# A nanobody against a helical site on a Streptomyces rhamnosidase-family protein

The target, from an alpha-L-rhamnosidase C-terminal domain-containing protein: MIRIAPTVLNDLDDASAWHETPYGRASAGWRREGTKVHFHAQVPPNTSAVVELPSGDRFTVGSGTHMWVEDHPKPTPSRSRLTLSSSLATIIDDQQAYQAVLGAIAGIDAARADTFRRTTRWKTGRELREPLDKAPVEVLTAVEQALAVLPIGDAKD

The starting nanobody: QVQLQESGGGLVQAGGSLRLSCAASGSTSSIDIVGWYRQAPGKLRELVAAIYSDGGIDYADSVKGRFTISRDNAKNTVYLQMNSLKAEDTAVYYCNADAPYGGGFRLYWGQGTQVTVSS

Here is the predicted structure of the unmutated complex.
Amino acid sequence: MIRIAPTVLNDLDDASAWHETPYGRASAGWRREGTKVHFHAQVPPNTSAVVELPSGDRFTVGSGTHMWVEDHPKPTPSRSRLTLSSSLATIIDDQQAYQAVLGAIAGIDAARADTFRRTTRWKTGRELREPLDKAPVEVLTAVEQALAVLPIGDAKD
Amino acid sequence: QVQLQESGGGLVQAGGSLRLSCAASGSTSSIDIVGWYRQAPGKLRELVAAIYSDGGIDYADSVKGRFTISRDNAKNTVYLQMNSLKAEDTAVYYCNADAPYGGGFRLYWGQGTQVTVSS
């Protein structure tokens, strides 16, 4: 009896795994398409599998190829507006913000983006502007603009 | 994709030692930076130590001389040896990896391990 219990991660668009069993290869995976997630599994001949989908559905399937679909929209952001006065700790905890800041710097000066990425490690209690204090104004403006367009949201209810 | 798993936290008396481990799996050969962060209640997360792909190592001033970061490439594991522990070292310790993803870099975080130093 094979167990298939995929976990959908918000920061990935797909994942898959496999292992060899005495009856052949078992595999499972998922792929995000919009707000839906498509699951797939291959169950070896002369075996069965217990499937546990992230929705909580639990059931048994026989050998062969199986596919399922569930609704799993990505969470809405809970981010407040970020600025050059935001702490570096806040930026590194927010993957979209981290990538937006790096992308803005790299679009002007790739070497400065690399230095910022390494320097960010040491200044987490400081404001974002501090590692950029000697940067040209166009870098600061690009960072501000990149942060300004990030989705923001309020607590639900 | 990179997955990180911390271990080694616990309760220890002041002056004692602990060794934290961060086991990495997935696309580990591309990891550029591994860092240990810590967060005490009511405080911002802070970097404690980092080890770079080029072999460089950095420490926060508050832990220099007491903490040592090291890497075992055969096990894809980064260690934080914490000696002479103080009450102010009490925190959740997080492993972090900075690695290529898409056209840029992505930060990966472990789940955290609690370190409690009793006086």

The site is a set of target helices carrying a basic cluster (Arg117, Arg118, Arg121), exposed Trp122, and a stretch that includes Ile92, Gln95, Tyr98, Gln99 and Leu102. Residues are numbered sequentially along each chain, not by an antibody scheme. Every structure and effect on binding described here comes from computation rather than experiment.

## CDR3 and its neighbours along the helices

The first variant, D98E/L107F, is predicted to be damaging. In the starting design, binder Asp98 pairs with target Arg117 and Arg121 and hydrogen-bonds to Tyr98, while binder Leu107 rests on target Ile92 and Tyr98. Both replacements are larger, but the variant has no reliable pose to show what changes.

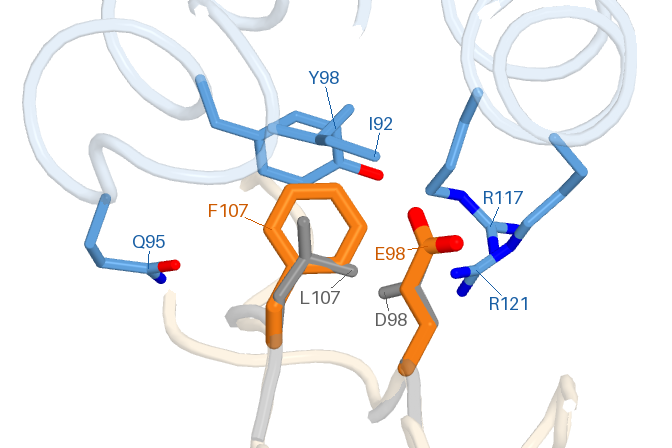
D98E/L107F overlaid on the earlier pose near target Ile92, Tyr98, Arg117 and Arg121, with old side chains gray, new ones orange and target residues blue. In every panel, a dashed line is a polar contact in that particular model; a bond that most other predictions lack is treated as absent in the text.

G56S/G104T/F105W is expected to be a stronger binder and becomes the running best. Where the binder's glycine made no steady contact, Thr104 hydrogen-bonds to the target backbone at Gln99 and Gly103. Binder Trp105 extends phenylalanine's packing on target Arg117 to Leu102, Ala106 and Ala113, while Ser56 only grazes target Arg118. The CDR3 pair probably supplies the gain, though neither substitution is tested alone.

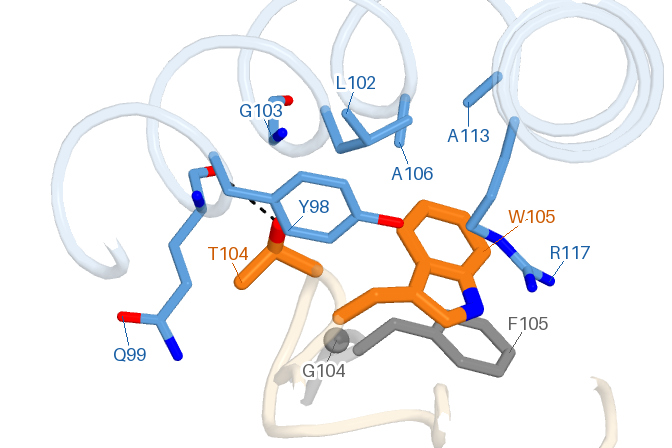
F105W and G104T beside target Gln99, Leu102, Gly103, Ala106 and Arg117.

D58Y/L107R is predicted to be very damaging. Binder Tyr58 gains packing on target Trp122, and Arg107 keeps leucine's contacts but brings a positive charge near target Arg121. Repulsion is a plausible cause, and binder Thr104 also loses both backbone hydrogen bonds.

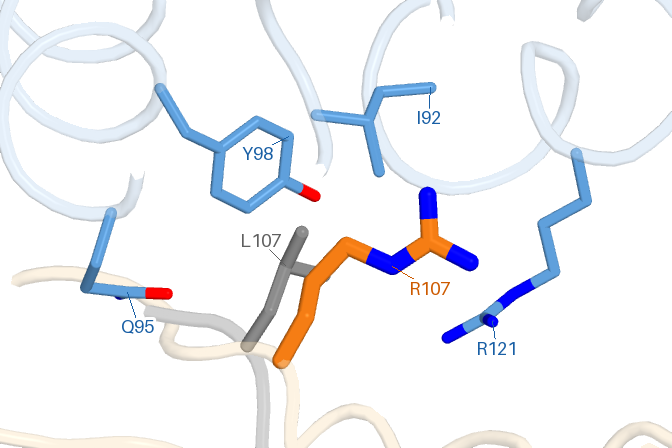
L107R among target Ile92, Gln95, Tyr98 and Arg121.

With S56R/D98W, a much weaker binder is expected, and no pose is trustworthy. Tryptophan cannot reproduce binder Asp98's salt bridge to target Arg117, and Arg56 adds positive charge where serine brushed target Arg118. Either could be responsible.

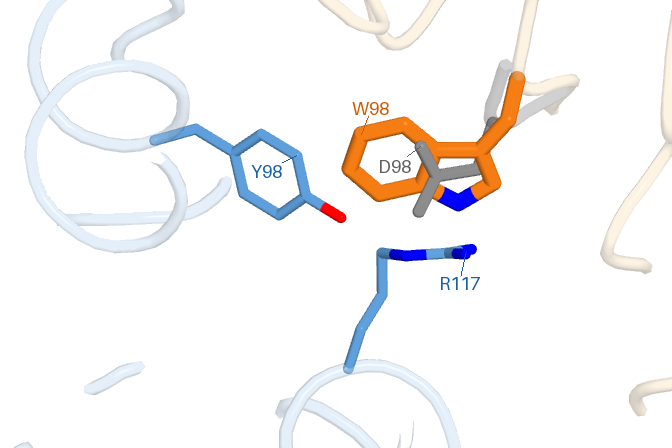
D98W overlaid on the earlier pose beside target Tyr98 and Arg117.

Y101H/W105S is predicted to be damaging. Binder Tyr101 hardly reached target Gln99, and histidine makes no steady contact. Binder Ser105 has a backbone hydrogen bond to Gln99 but gives up all of tryptophan's packing, which seems the likelier cost.

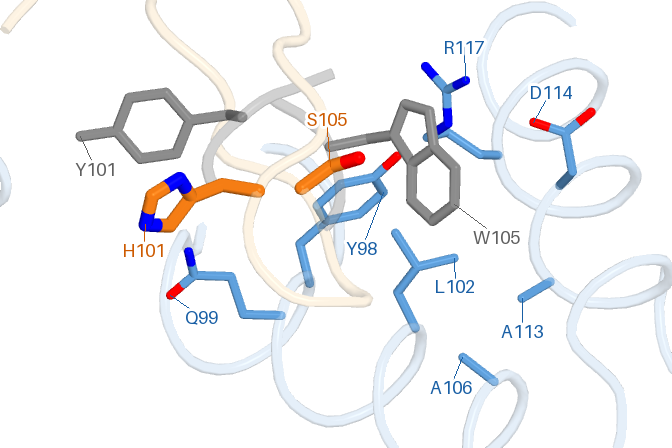
W105S and Y101H with target Gln99, Leu102, Ala113 and Arg117.

I33L/T104Y/W105Y is expected to bind far more weakly. It reshapes binder Ile33, which lay against target Arg117, swaps the small hydrogen-bonding Thr104 for a bulky ring, and shrinks Trp105. Without a dependable pose, these effects cannot be separated.

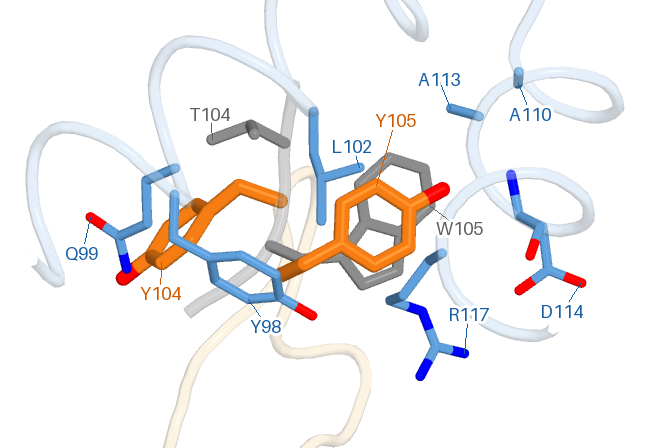
W105Y and T104Y near target Tyr98, Gln99, Leu102 and Arg117.

For D98W/T104M, the prediction is again severe damage, with the binder's placement uncertain. The variant removes both the carboxylate that paired with target Arg117 and the hydroxyl beside target Gln99 and Gly103, so lost polar anchoring is a reasonable guess.

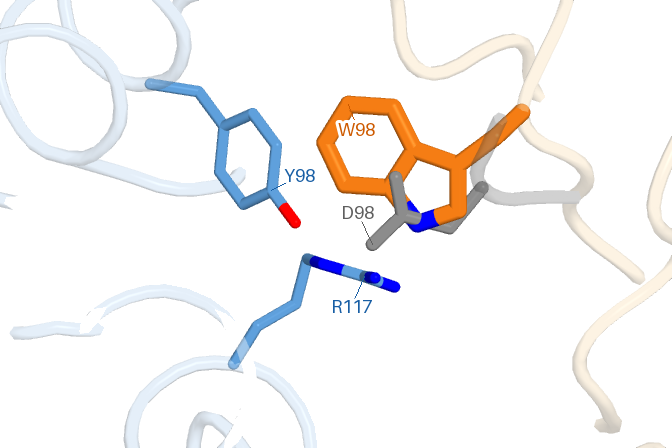
D98W set onto the earlier pose, with target Tyr98 and Arg117.

## CDR1 and CDR2 at the arginine cluster

Y52S/Y101R is predicted to be advantageous and becomes the running best. Binder position 52 loses its packing on target Arg118, and neither new side chain makes a steady contact. In the binder's framework, Tyr37 gains packing on target Arg121 and Trp109 a hydrogen bond to the Ile92 backbone, while Asp98 and Thr104 each lose a hydrogen bond. This mixed exchange does not clearly explain the gain.

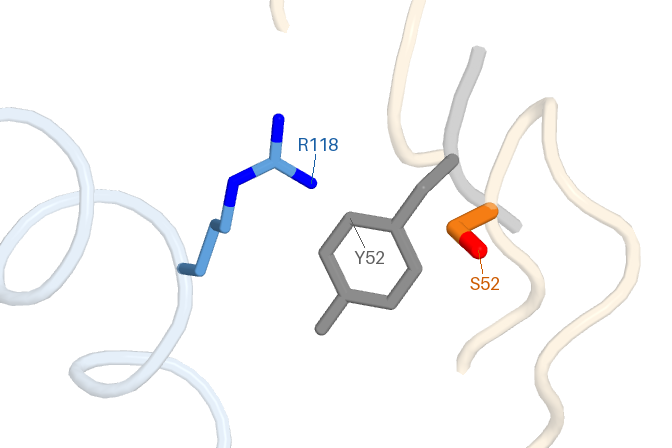
Y52S beside target Arg118.

S52Y/L107F is expected to be a much weaker binder. Binder Tyr52 returns to target Arg118, and Phe107 adds packing on target Gln95 to leucine's contacts. Meanwhile binder Tyr37 leaves target Ile92 and Arg121, and Thr104 stops packing on Gln99. The contacts do not account for so large a drop.

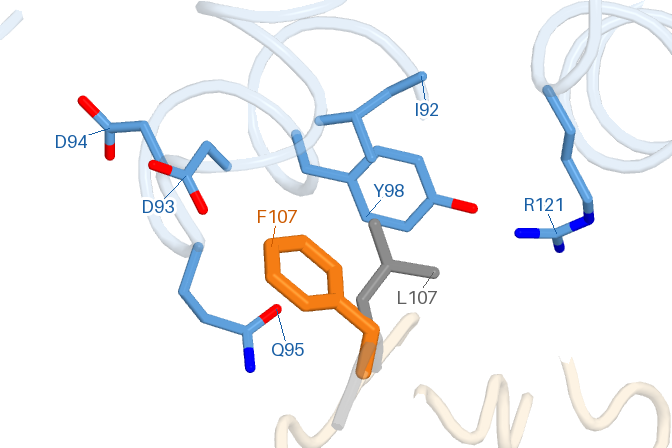
L107F among target Ile92, Gln95, Tyr98 and Arg121.

I33G/Y59R is predicted to be damaging. Binder Ile33 packed on target Arg118 and Arg121, which glycine cannot do, whereas Tyr59 had only a glancing contact with target Trp122 to lose. Arginine has a greasy stem below its charged tip, and uncovering those stems probably matters more.

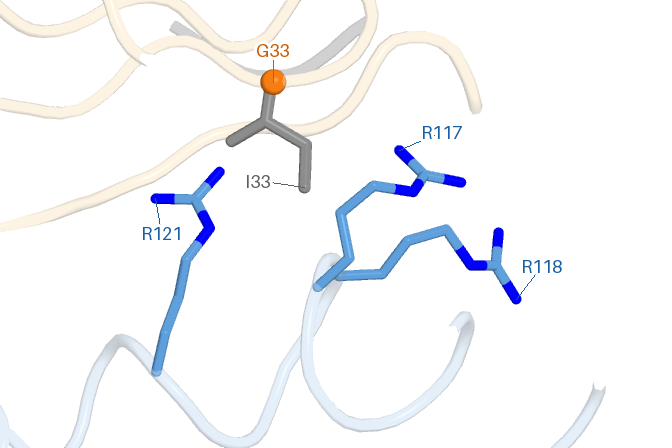
I33G facing target Arg117, Arg118 and Arg121.

D32G/S52Y is expected to be a stronger binder and takes over as the running best. Removing binder Asp32 sacrifices salt bridges to target Arg117 and Arg118, but binder Asp54 now pairs with Arg118. Binder Tyr52 packs on that arginine and hydrogen-bonds to target Trp122, and Asp98 regains its hydrogen bond to target Tyr98. Since S52Y fared poorly alongside L107F, its value may depend on context, perhaps on room or flexibility supplied by Gly32.

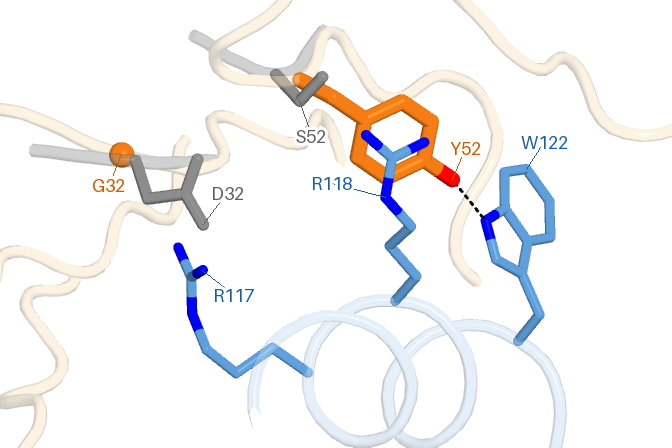
D32G and S52Y with target Arg117, Arg118 and Trp122, the old binder overlaid on the new pose.

## Both flanks of the site

S30G/L107F is predicted to be tolerated, scoring about level, and is not carried forward. Binder position 30 has no steady contact either way. Binder Phe107 keeps leucine's contacts and adds packing on target Asp93, Asp94 and Gln95, with no net benefit. Phenylalanine can apparently fit here, so bulk alone is a poor explanation for the earlier L107F results.

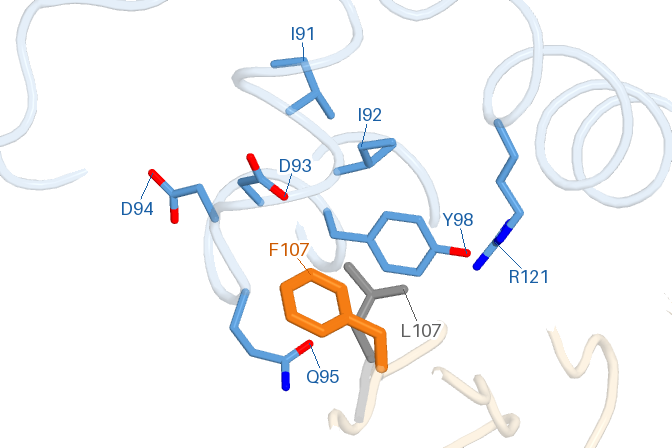
L107F against target Ile92, Asp93, Asp94, Gln95 and Tyr98.

Y52R/T104N is predicted to be strongly damaging. Binder Arg52 hydrogen-bonds to the target Arg118 backbone, but trades tyrosine's contacts for a like charge beside that residue. Binder Asn104 keeps the bond to target Gln99 while losing the packing there and the bond to Gly103. Both substitutions may contribute.

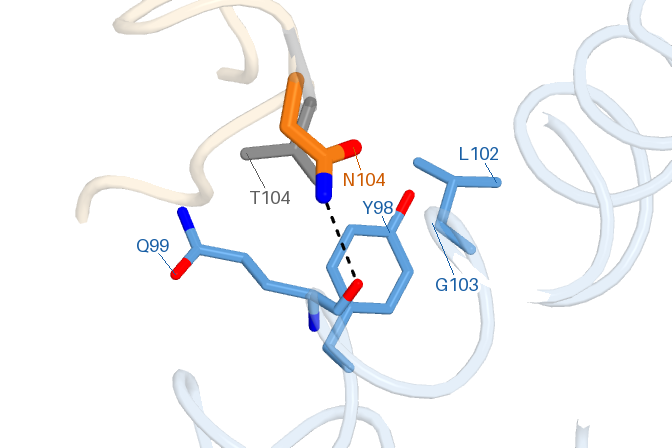
T104N beside target Tyr98, Gln99, Leu102 and Gly103.

A far weaker binder is also expected from I33S/G103E/L107T, which yields no credible pose. Binder Ile33 covered all three target arginines and Leu107 covered Ile92 and Tyr98, so smaller polar residues plausibly weaken two patches at once. Glu103 also adds bulk where the binder's glycine skimmed target Gly103 and Ala106.

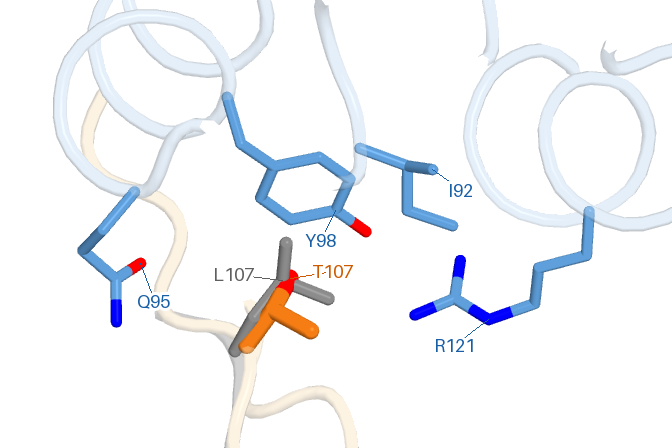
L107T overlaid on the earlier pose near target Ile92, Gln95, Tyr98 and Arg121.

Y52R/S56L/G103V is predicted to be very damaging, and the binder shifts. Its Arg52 packs on target Trp122 but again sits near Arg118, Leu56 cannot keep serine's hydrogen bond to that arginine, and Val103 makes no steady contact. Binder Asp54 loses its salt bridge too, suggesting that the whole network around Arg118 is disrupted.

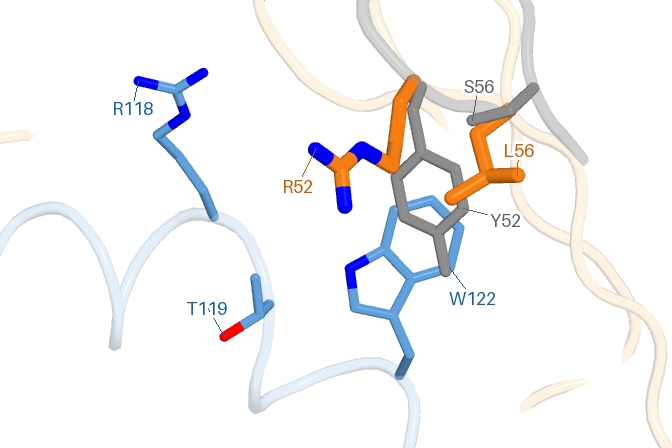
Y52R and S56L near target Arg118 and Trp122, the old binder overlaid on the new pose.

## The acid between target Tyr98 and the arginines

S56G/D98E is expected to be a much weaker binder. Binder Gly56 drops the hydrogen bond to target Arg118. Binder Glu98 retains the salt bridges to target Arg117 and Arg121 but loses the bond to Tyr98. Binder Thr104 loses both backbone bonds and Trp105 leaves target Tyr98, so the longer acid may be displacing CDR3.

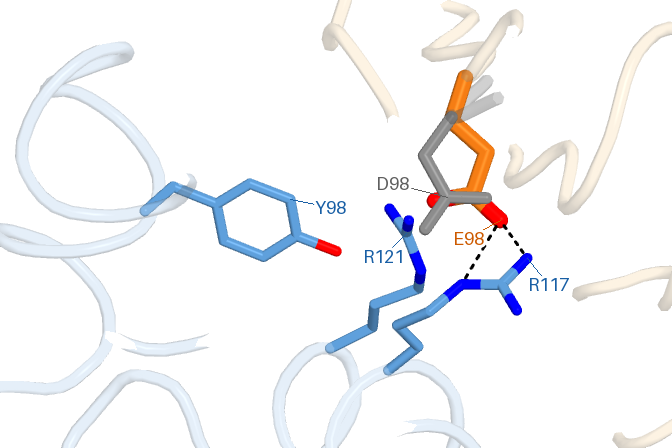
D98E among target Tyr98, Arg117 and Arg121.

Heavy damage is likewise predicted for D98E/T104E. Here binder Glu98 keeps all of aspartate's polar contacts, but Glu104 only packs on target Gln99. An ionized carboxylate cannot donate hydrogen bonds to backbone carbonyls as threonine can, which may explain part of the loss. Binder Trp105 again leaves target Tyr98.

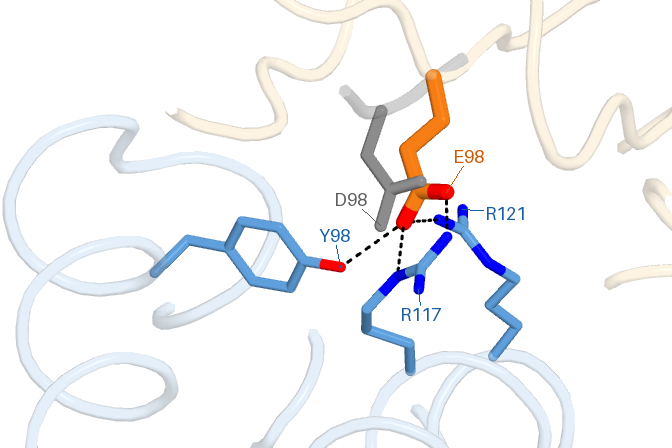
D98E with target Tyr98, Arg117 and Arg121.

## What the target wants

The best design overall comes from the D32G/S52Y variant. It carries D32G/G56S/Y101R/G104T/F105W relative to the start, has a confidently modelled interface, and is expected to be a far stronger binder.

Its sequence: QVQLQESGGGLVQAGGSLRLSCAASGSTSSIGIVGWYRQAPGKLRELVAAIYSDGSIDYADSVKGRFTISRDNAKNTVYLQMNSLKAEDTAVYYCNADAPRGGTWRLYWGQGTQVTVSS

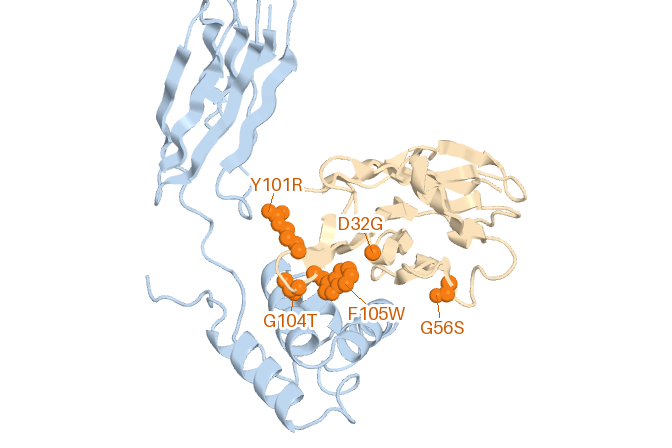
The final complex, with the target pale blue, the binder pale orange and side chains that differ from the start as orange spheres.

The predictions favor meeting the target's arginines with both acids and nonpolar cover. Binder Asp98 pairs with Arg117 and Arg121, Ile33 lies across all three, and Tyr52, Asp54 and Ser56 surround Arg118. Not every salt bridge is needed, as the removal of Asp32 suggests.

Along the neighbouring helical surface, they favor a small hydrogen-bond donor at binder position 104, a large aromatic at 105, and leucine at 107, where phenylalanine is tolerated in one background. The binder's framework also contributes, with Arg45 pairing with target Asp93 and Leu47 packing on target Arg121 and Trp122.

They disfavor positive charge next to the arginine cluster at binder positions 52, 56 or 107, shrinking Ile33 or Trp105, and replacing Asp98 or Thr104, even with similar residues. Because every variant combines substitutions, these preferences remain inferences.